Mutating a minibinder against a bacterial RNA helicase

The target is a bacterial RNA helicase, possibly a single domain of it: MRRTLKISLDFLAGPLRKDEFIDGETRTGIPVIDNDAALQALNDQICELYSSYYEFDSHDQACWSNEEQERADKPLMLELLGRLNARIAELSDGSFAVDDQETPRVEAL

The starting binder: QSEKEFYTEAARQAIDLIRDAIRAGKPESDIFDVTITVDGKEYDLTIFVPGAKTGNYSNANIARQVVKQLQ

Predicted structure:
């Protein structure tokens, strides 16, 4: 069975994820991905950027995503995701598939 | 900004504790009692995490509940 590397974001999770159901997982289980410092730095940067869109205030909403800021950041996020995918392609030996759920979502913003 | 920083840290702690409990194979239910410490003060929270047993749950849902209980 071939492993799948999922690219998906949530508050303080991703973008590099196992194709599993646990949102908080911090390692993919794919050594060439987990051990590449440049890729992990990109991963952290994207996660931090995405998580910064969450607002916490005294509105009726306890926690909400700032869609206006996310749309304004679209070119930056697409650049970072592009760098992430390029590095994955450099590291890949064909032993895993990539399921990029985020680039299409960000493109549609 | 102290309010965003406060809630982000609180949510991060709760998220980490719940993830660790799920990894330990603990949950008999989808309800998690966690104790967090932010700015030297302890808070006891009860968080409902639908899908914890299957791993199909959301950090954003946890964060929302944390903020609601701390408001």
């Amino acid at each position: 069975m071939r492993r799948t590397l999922k690219i998906s974001l949530d508050f303080l999770a991703g973008p590099l994820r196992k194709d599993e159901f646990i949102d908080g997982e911090t390692r993919t289980g794919i050594p060439v991905i987990d051990n590449d410092a440049a890729l992990q730095a990109l991963n952290d940067q994207i996660c931090e950027l995405y998580s910064s869109y969450y607002e916490f205030d005294s509105h009726d909403q306890a926690c909400w995503s700032n869609e206006e800021q996310e749309r304004a950041d679209k070119p930056l996020m697409l650049e970072l995701l592009g760098r992430l995918n390029a590095r994955i392609a450099e590291l890949s030996d064909g032993s895993f598939a990539v399921d990029d759920q985020e680039t299409p979502r960000v493109e549609a913003l | 900004q102290s309010e965003k920083e406060f809630y982000t840290e609180a949510a991060r702690q709760a998220i980490d504790l719940i993830r660790d409990a799920i990894r330990a194979g603990k949950p008999e239910s989808d309800i998690f009692d966690v104790t967090i410490t932010v700015d030297g003060k302890e808070y006891d929270l009860t968080i409902f995490v639908p899908g914890a047993k299957t791993g199909n749950y959301s950090n954003a849902n946890i964060a929302r509940q944390v903020v609601k209980q701390l408001q």

Every structure and binding outcome here is a computer prediction, and none has been measured.

1. Q: Which word fits the predicted binding of the G55K variant, stronger or weaker? A: Stronger. In the starting binder, the loop residue G55 makes a backbone-to-backbone hydrogen bond with target I22. Lysine trades that for packing against target E20, while binder K4 gains contact with target F56, and binder N59 with target D10. A positive side chain plausibly suits the acidic E20, although no salt bridge appears. G55K is carried forward, and this variant becomes the incumbent, the best design so far and the basis for further mutations.

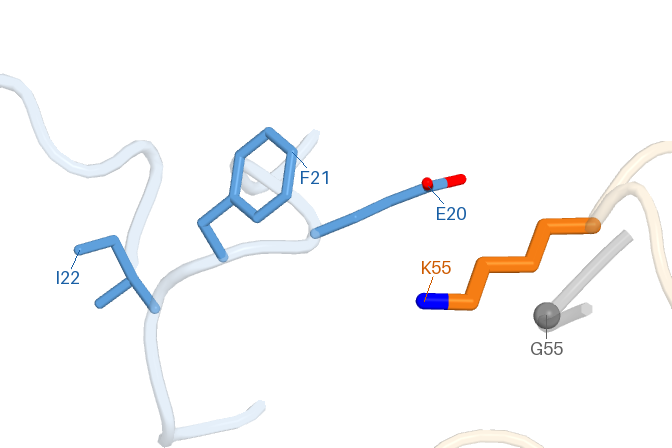
G55K with target E20, F21 and I22, showing the old residue in gray, the new side chain in orange and the target's residues in blue. Dashes in these pictures mark polar contacts in a single prediction; the text goes by what most predictions agree on, which may be fewer bonds.

2. Q: Does Q1H+A11R weaken or strengthen the binder's modelled grip on the target? A: It weakens it greatly. In the incumbent, the terminal Q1 has no lasting contact, and A11, in helix 1, only grazes target F11. The variant cannot be placed reliably on the target, so its contacts are unknown. A bulky, charged arginine may fit badly beside that aromatic ring, but the two mutations are not tested separately.

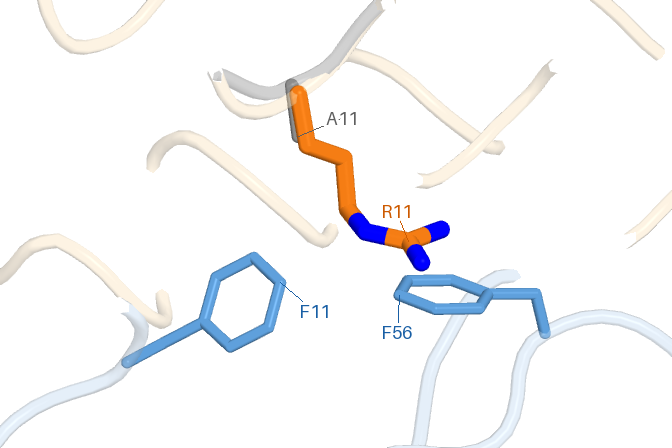
A11R with target F11 and F56, the variant being overlaid on the incumbent's pose.

3. Q: Is R19S expected to enhance or reduce affinity? A: It is expected to do neither. Binder R19, in helix 1, only brushes target E25, and serine makes an equally faint contact with target K18. Binder R23 gains hydrogen bonds to the backbone of target D19 and E25, with no net benefit. The arginine at 19 seems to contribute little, and the incumbent stays.

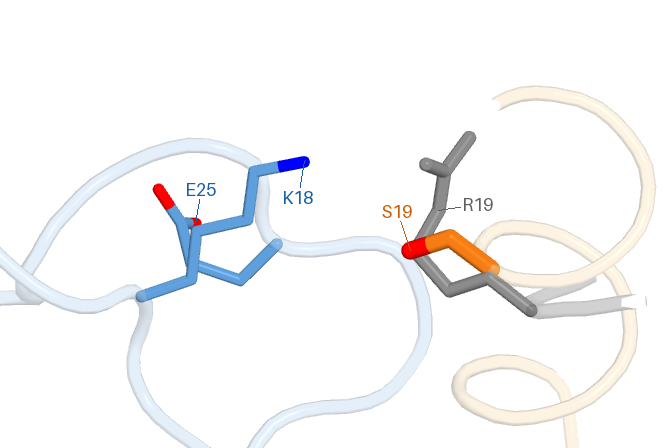
R19S with target K18 and E25.

4. Q: How would you characterise the predicted outcome of R64F? A: Impaired binding. Binder R64, in helix 2, rests against target C63, and phenylalanine reaches both C63 and target A62. Touching more of the target is evidently not enough. The contacts do not explain the loss, though arginine's charge or flexibility may matter here. The mutation is dropped.

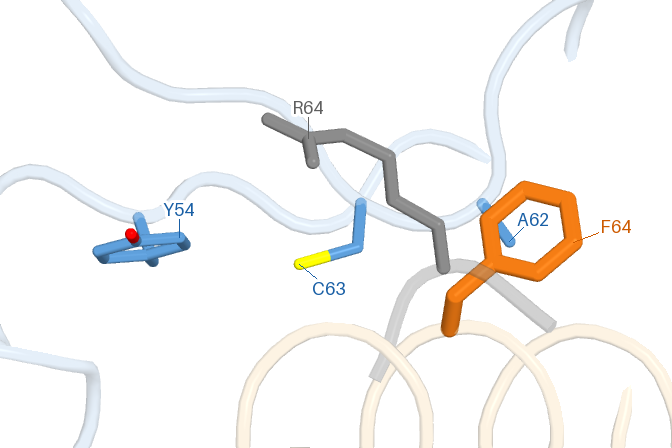
R64F with target Y54, A62 and C63.

5. Q: Does R19M compromise predicted binding? A: No, it is about the same. Methionine gives up the binder arginine's glancing contact with target E25 and finds no stable partner of its own. A small polar residue and a long nonpolar one have now both substituted without much effect, which suggests that position 19 lies at the margin of the interface. The incumbent is retained.

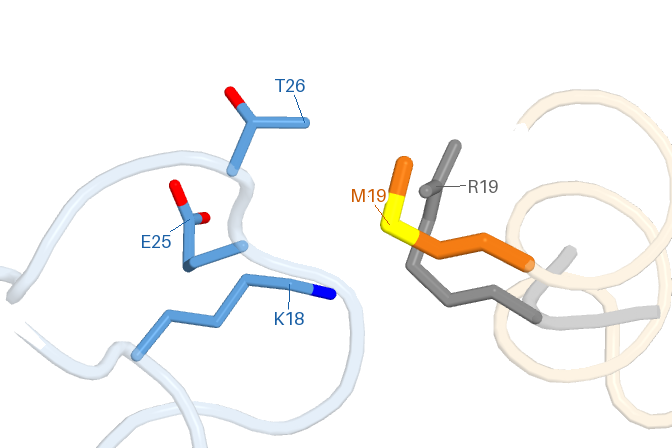
R19M with target K18, E25 and T26.

6. Q: Stronger or weaker: which describes the computed binding of R12V? A: Much weaker. Binder position 12, in helix 1, contacts target L12 as either arginine or valine. Elsewhere, binder K55 gains packing with target I22, but binder K4 and N59 lose theirs with target F56 and D10, respectively. Valine is short, branches close to the backbone and is less comfortable in a helix, so it may change how the binder sits. R12 stays.

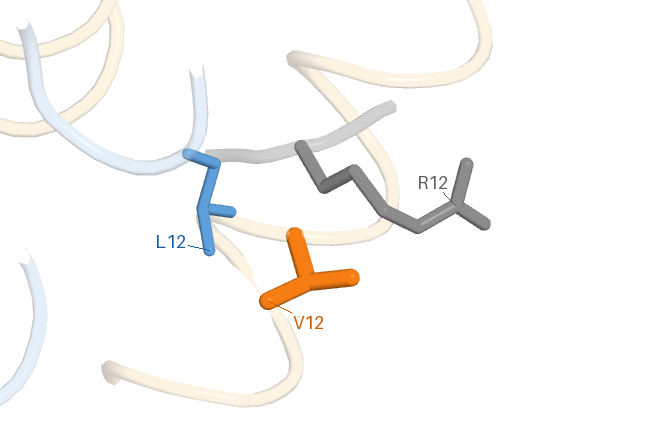
Binder mutation R12V with target L12.

7. Q: Would you expect T8I+R19A to loosen or tighten the binder's grip? A: It is predicted to loosen it. Binder T8, in helix 1, lightly touches target F11, L12 and F56, whereas isoleucine packs against F56. Alanine at 19 skims target I22 and G24 in place of E25. Binder K55 gains contact with target I22, but binder K4 loses its hydrogen bond to the backbone of target S52, and binder N59 its packing with target D10. Since position 19 tolerates other changes, T8I is the likelier cause, though it is not isolated. Neither mutation is kept.

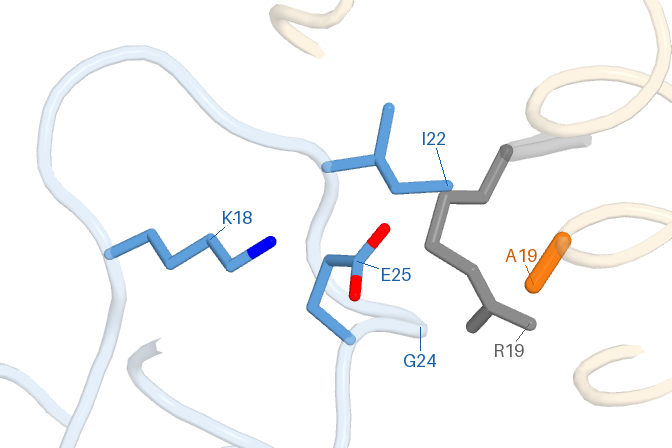
R19A with target K18, I22, G24 and E25.

8. Q: Is Y57M expected to be affinity-enhancing or affinity-reducing? A: Neither, by this prediction. In the incumbent, the loop residue Y57 only just reaches target D10, and methionine does the same. The aromatic ring and its hydroxyl therefore appear to add little at the interface. The incumbent stands.

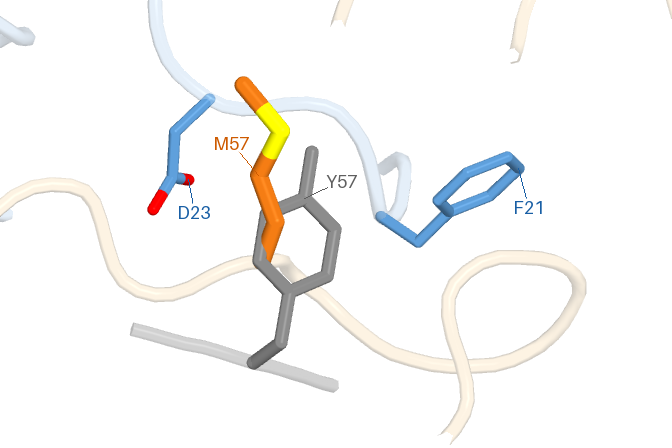
Y57M with target F21 and D23.

9. Q: What is the modelled binding outcome of R12L? A: Impaired binding. The binder's new leucine lies against target L12, as the arginine does. Binder R64 and Q71 gain hydrogen bonds to the backbone of target C63 and D57, respectively, but binder I15 loses its packing with target F11. Leucine costs less than valine, perhaps because it is longer and better suited to a helix, yet neither hydrophobic residue matches arginine. R12 is kept.

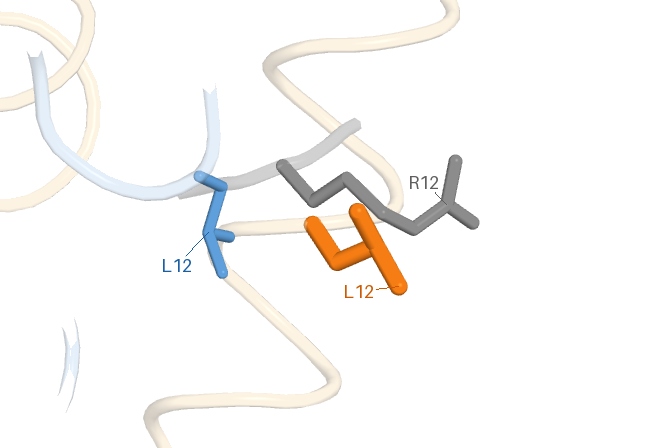
Binder mutation R12L with target L12.

10. Q: Is binding predicted to suffer with R19V+A63S? A: Yes, it is compromised. Valine at 19 exchanges a faint contact with target E25 for one with target K18. Binder position 63, in helix 2, still meets target F11 as serine, but binder K4 loses its salt bridge with target E55, and binder I15 its packing with F11. A hydroxyl may be unwelcome against that nonpolar ring, although a share for R19V cannot be excluded. The pair is discarded.

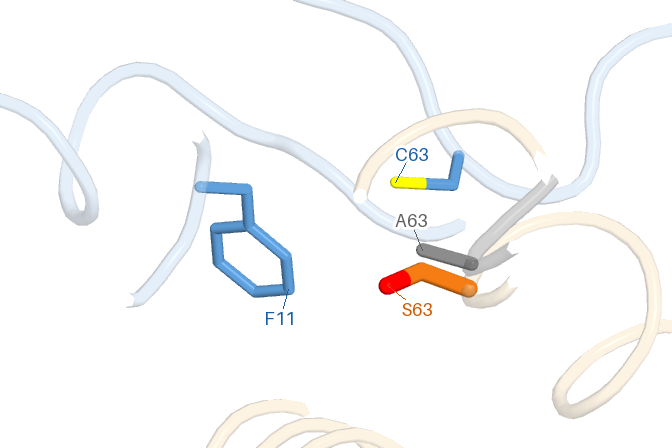
Binder mutation A63S with target F11 and C63.

11. Q: Which word would you pick for the predicted binding of I15S, stronger or weaker? A: Weaker, by a wide margin. Binder I15 extends from helix 1 to pack against target F11. Serine holds no steady contact, and binder N59 also loses its packing with target D10. The likely reason is that a small polar side chain cannot cover the phenyl ring as isoleucine does. The incumbent keeps I15.

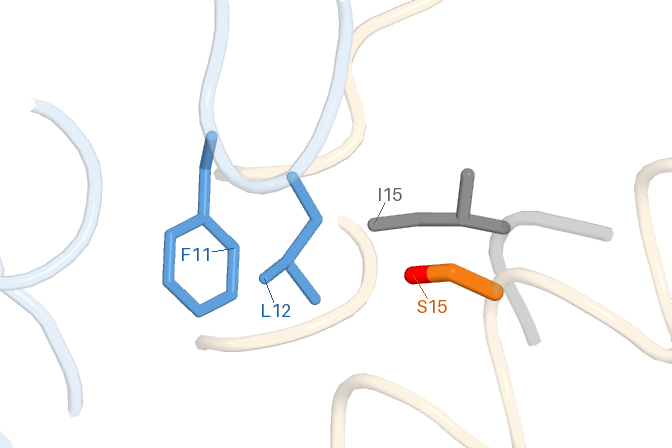
I15S with target F11 and L12.

12. Q: Does I15V weaken or strengthen the computed grip? A: It weakens it, though less than I15S does. Valine is hydrophobic and only one carbon smaller than isoleucine, yet it too loses contact with target F11. Binder A11 now packs against that ring, while binder N59 again loses packing with target D10. Together, the two variants suggest that position 15 needs reach as well as nonpolar character. I15V is set aside.

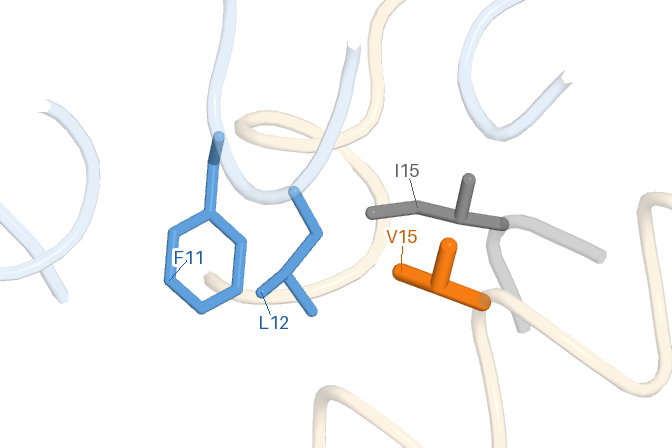
I15V with target F11 and L12.

13. Q: Should we expect Q1S+A60D to raise or lower affinity? A: It is expected to do neither. Binder position 1 still has no stable partner. In helix 2, binder A60 packs against target Y54 and hydrogen-bonds through its backbone to target D10. Aspartate preserves both contacts and adds a hydrogen bond to Y54, while binder R64 gains one to the backbone of target C63. The cost of taking a carboxylate partly out of water may cancel these gains. The incumbent is unchanged.

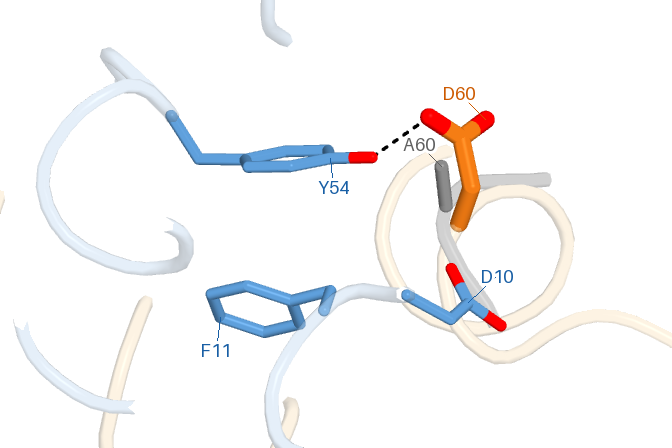
A60D with target D10, F11 and Y54.

14. Q: How would you describe the predicted effect of R64V? A: Impaired binding. Valine keeps the arginine's contact with target C63. Binder R19 gains packing with target G24 and binder R23 a salt bridge with target E25, while binder N59 loses packing with target D10. Both an aromatic and a small aliphatic replacement now fall short, which suggests that position 64 benefits from a long, charged side chain. R64 remains.

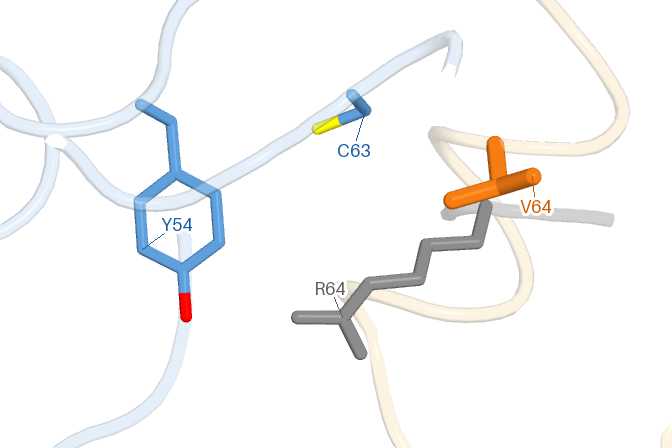
R64V with target Y54 and C63.

15. Q: Can you tell whether R23W compromises binding? A: It does not; predicted binding is essentially unchanged. Binder R23, in helix 1, grazes target I22, G24 and E25, whereas tryptophan settles against I22. The new hydrophobic contact may simply replace what arginine offers, or this edge of the site may matter little. The mutation is not carried forward.

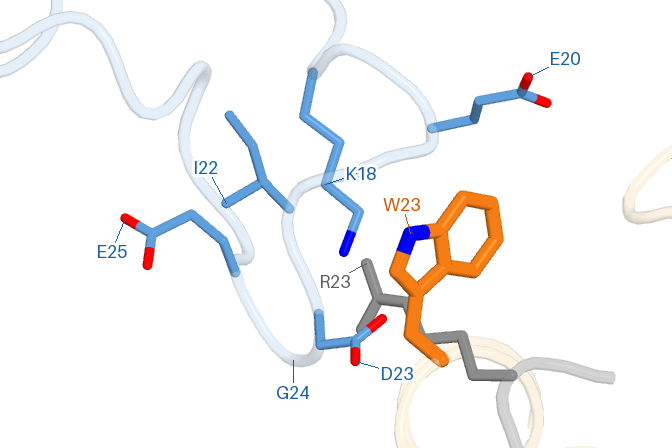
R23W with nearby target residues, including I22, G24 and E25.

16. Q: Is the modelled binding of T8L+A60I stronger or weaker? A: Weaker. Leucine at binder position 8 turns light touches on target F11, L12 and F56 into packing. Isoleucine at 60 contacts target F11 and C63 as well as Y54, but loses the backbone hydrogen bond to target D10, and binder N59 stops packing against D10. New contacts from binder R19, R23 and R64 do not compensate. Added bulk may shift the binder away from D10, though either mutation could be responsible. Both are dropped.

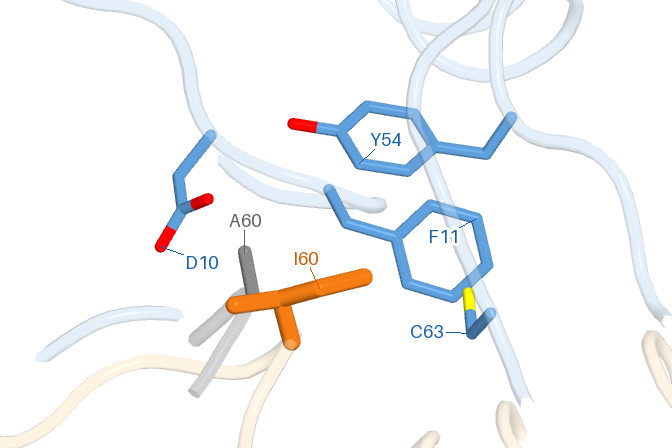
A60I with target D10, F11, Y54 and C63.

17. Q: Would you say that E3K+Q65N weakens or strengthens the predicted grip? A: It strengthens it greatly. Binder E3, in helix 1, has no lasting contact, but lysine packs against target D57, forms a salt bridge with it and hydrogen-bonds to its backbone. Binder Y7 also gains packing and a hydrogen bond with D57, and binder K4 moves its packing from target F56 to S52. Position 65, in helix 2, has no steady target contact before or after. The charge reversal near an acidic residue is thus the likelier explanation, although E3K is not tested alone. Both mutations are carried into the new incumbent.

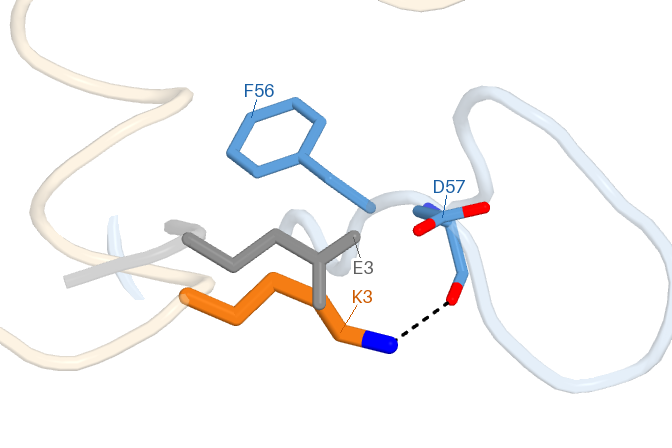
E3K with target F56 and D57.

18. Q: Is R12A+A63Y expected to enhance or reduce affinity? A: It is expected to reduce it sharply. Alanine at binder position 12 scarcely reaches target L12, against which arginine packs. Tyrosine at 63 keeps the contact with target F11 and adds target Y54, F56 and C63, while binder Q71 gains packing with target D57. Losing R12 is costly in other variants, and a large ring may crowd a space suited to alanine, but the two effects cannot be separated. The incumbent holds.

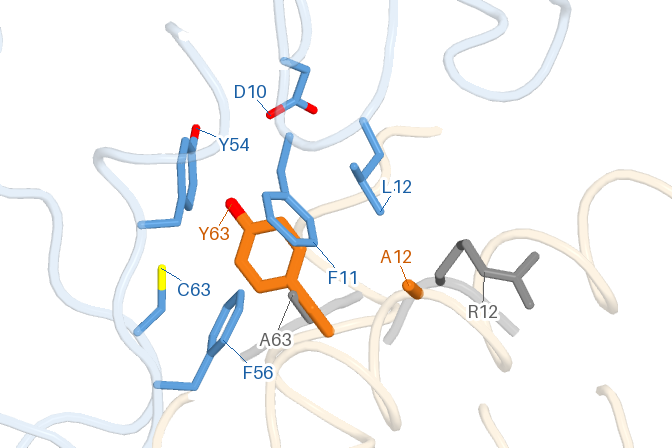
R12A+A63Y with target D10, F11, L12, Y54, F56 and C63.

The best design overall carries E3K+G55K+Q65N. It is predicted to bind far better than the starting binder, and its interface is modelled with confidence. Its sequence: QSKKEFYTEAARQAIDLIRDAIRAGKPESDIFDVTITVDGKEYDLTIFVPGAKTKNYSNANIARNVVKQLQ

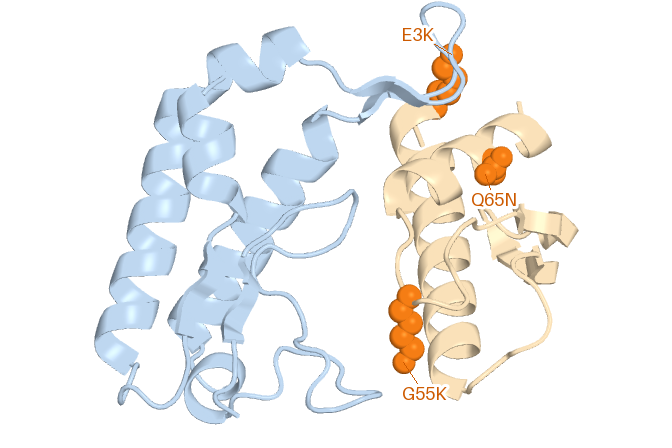
The whole final complex, with the target in pale blue, the binder in pale orange and the side chains that differ from the start as orange spheres.

What, then, does this target want from a binder? The predictions favor positive and hydrogen-bonding side chains facing its acidic E55 and D57. Binder K4 pairs with E55 and K3 with D57, while binder Y7 and Q71 hydrogen-bond to D57. Lysine is also favored over glycine at binder position 55, although its contact with target E20 is not among those of the final interface.

Around target F11, the predictions favor nonpolar side chains of well-matched size, with isoleucine at binder position 15 and alanine at 63. Binder N59 also contacts F11 and, along with A60, holds target D10 through backbone hydrogen bonds. Arginine is the preferred residue among those tried at binder positions 12 and 64, where it lies against target L12 and C63, respectively. Binder Y7 and V67 cover target F56, and binder V67 and K68 meet target A62, though no variant tests these positions.

The predictions argue against shortening binder I15 or replacing R12 or R64 with hydrophobic residues. Less firmly, because the evidence comes from paired mutations, they discourage bulky residues at binder positions 8, 11, 60 and 63, and serine at 63. Binder positions 19, 23 and 57 tolerate the single substitutions tried but gain nothing from them. Extra contacts alone are a poor guide: the favored design preserves the fit around target D10 and F11 and adds complementary charge beside it.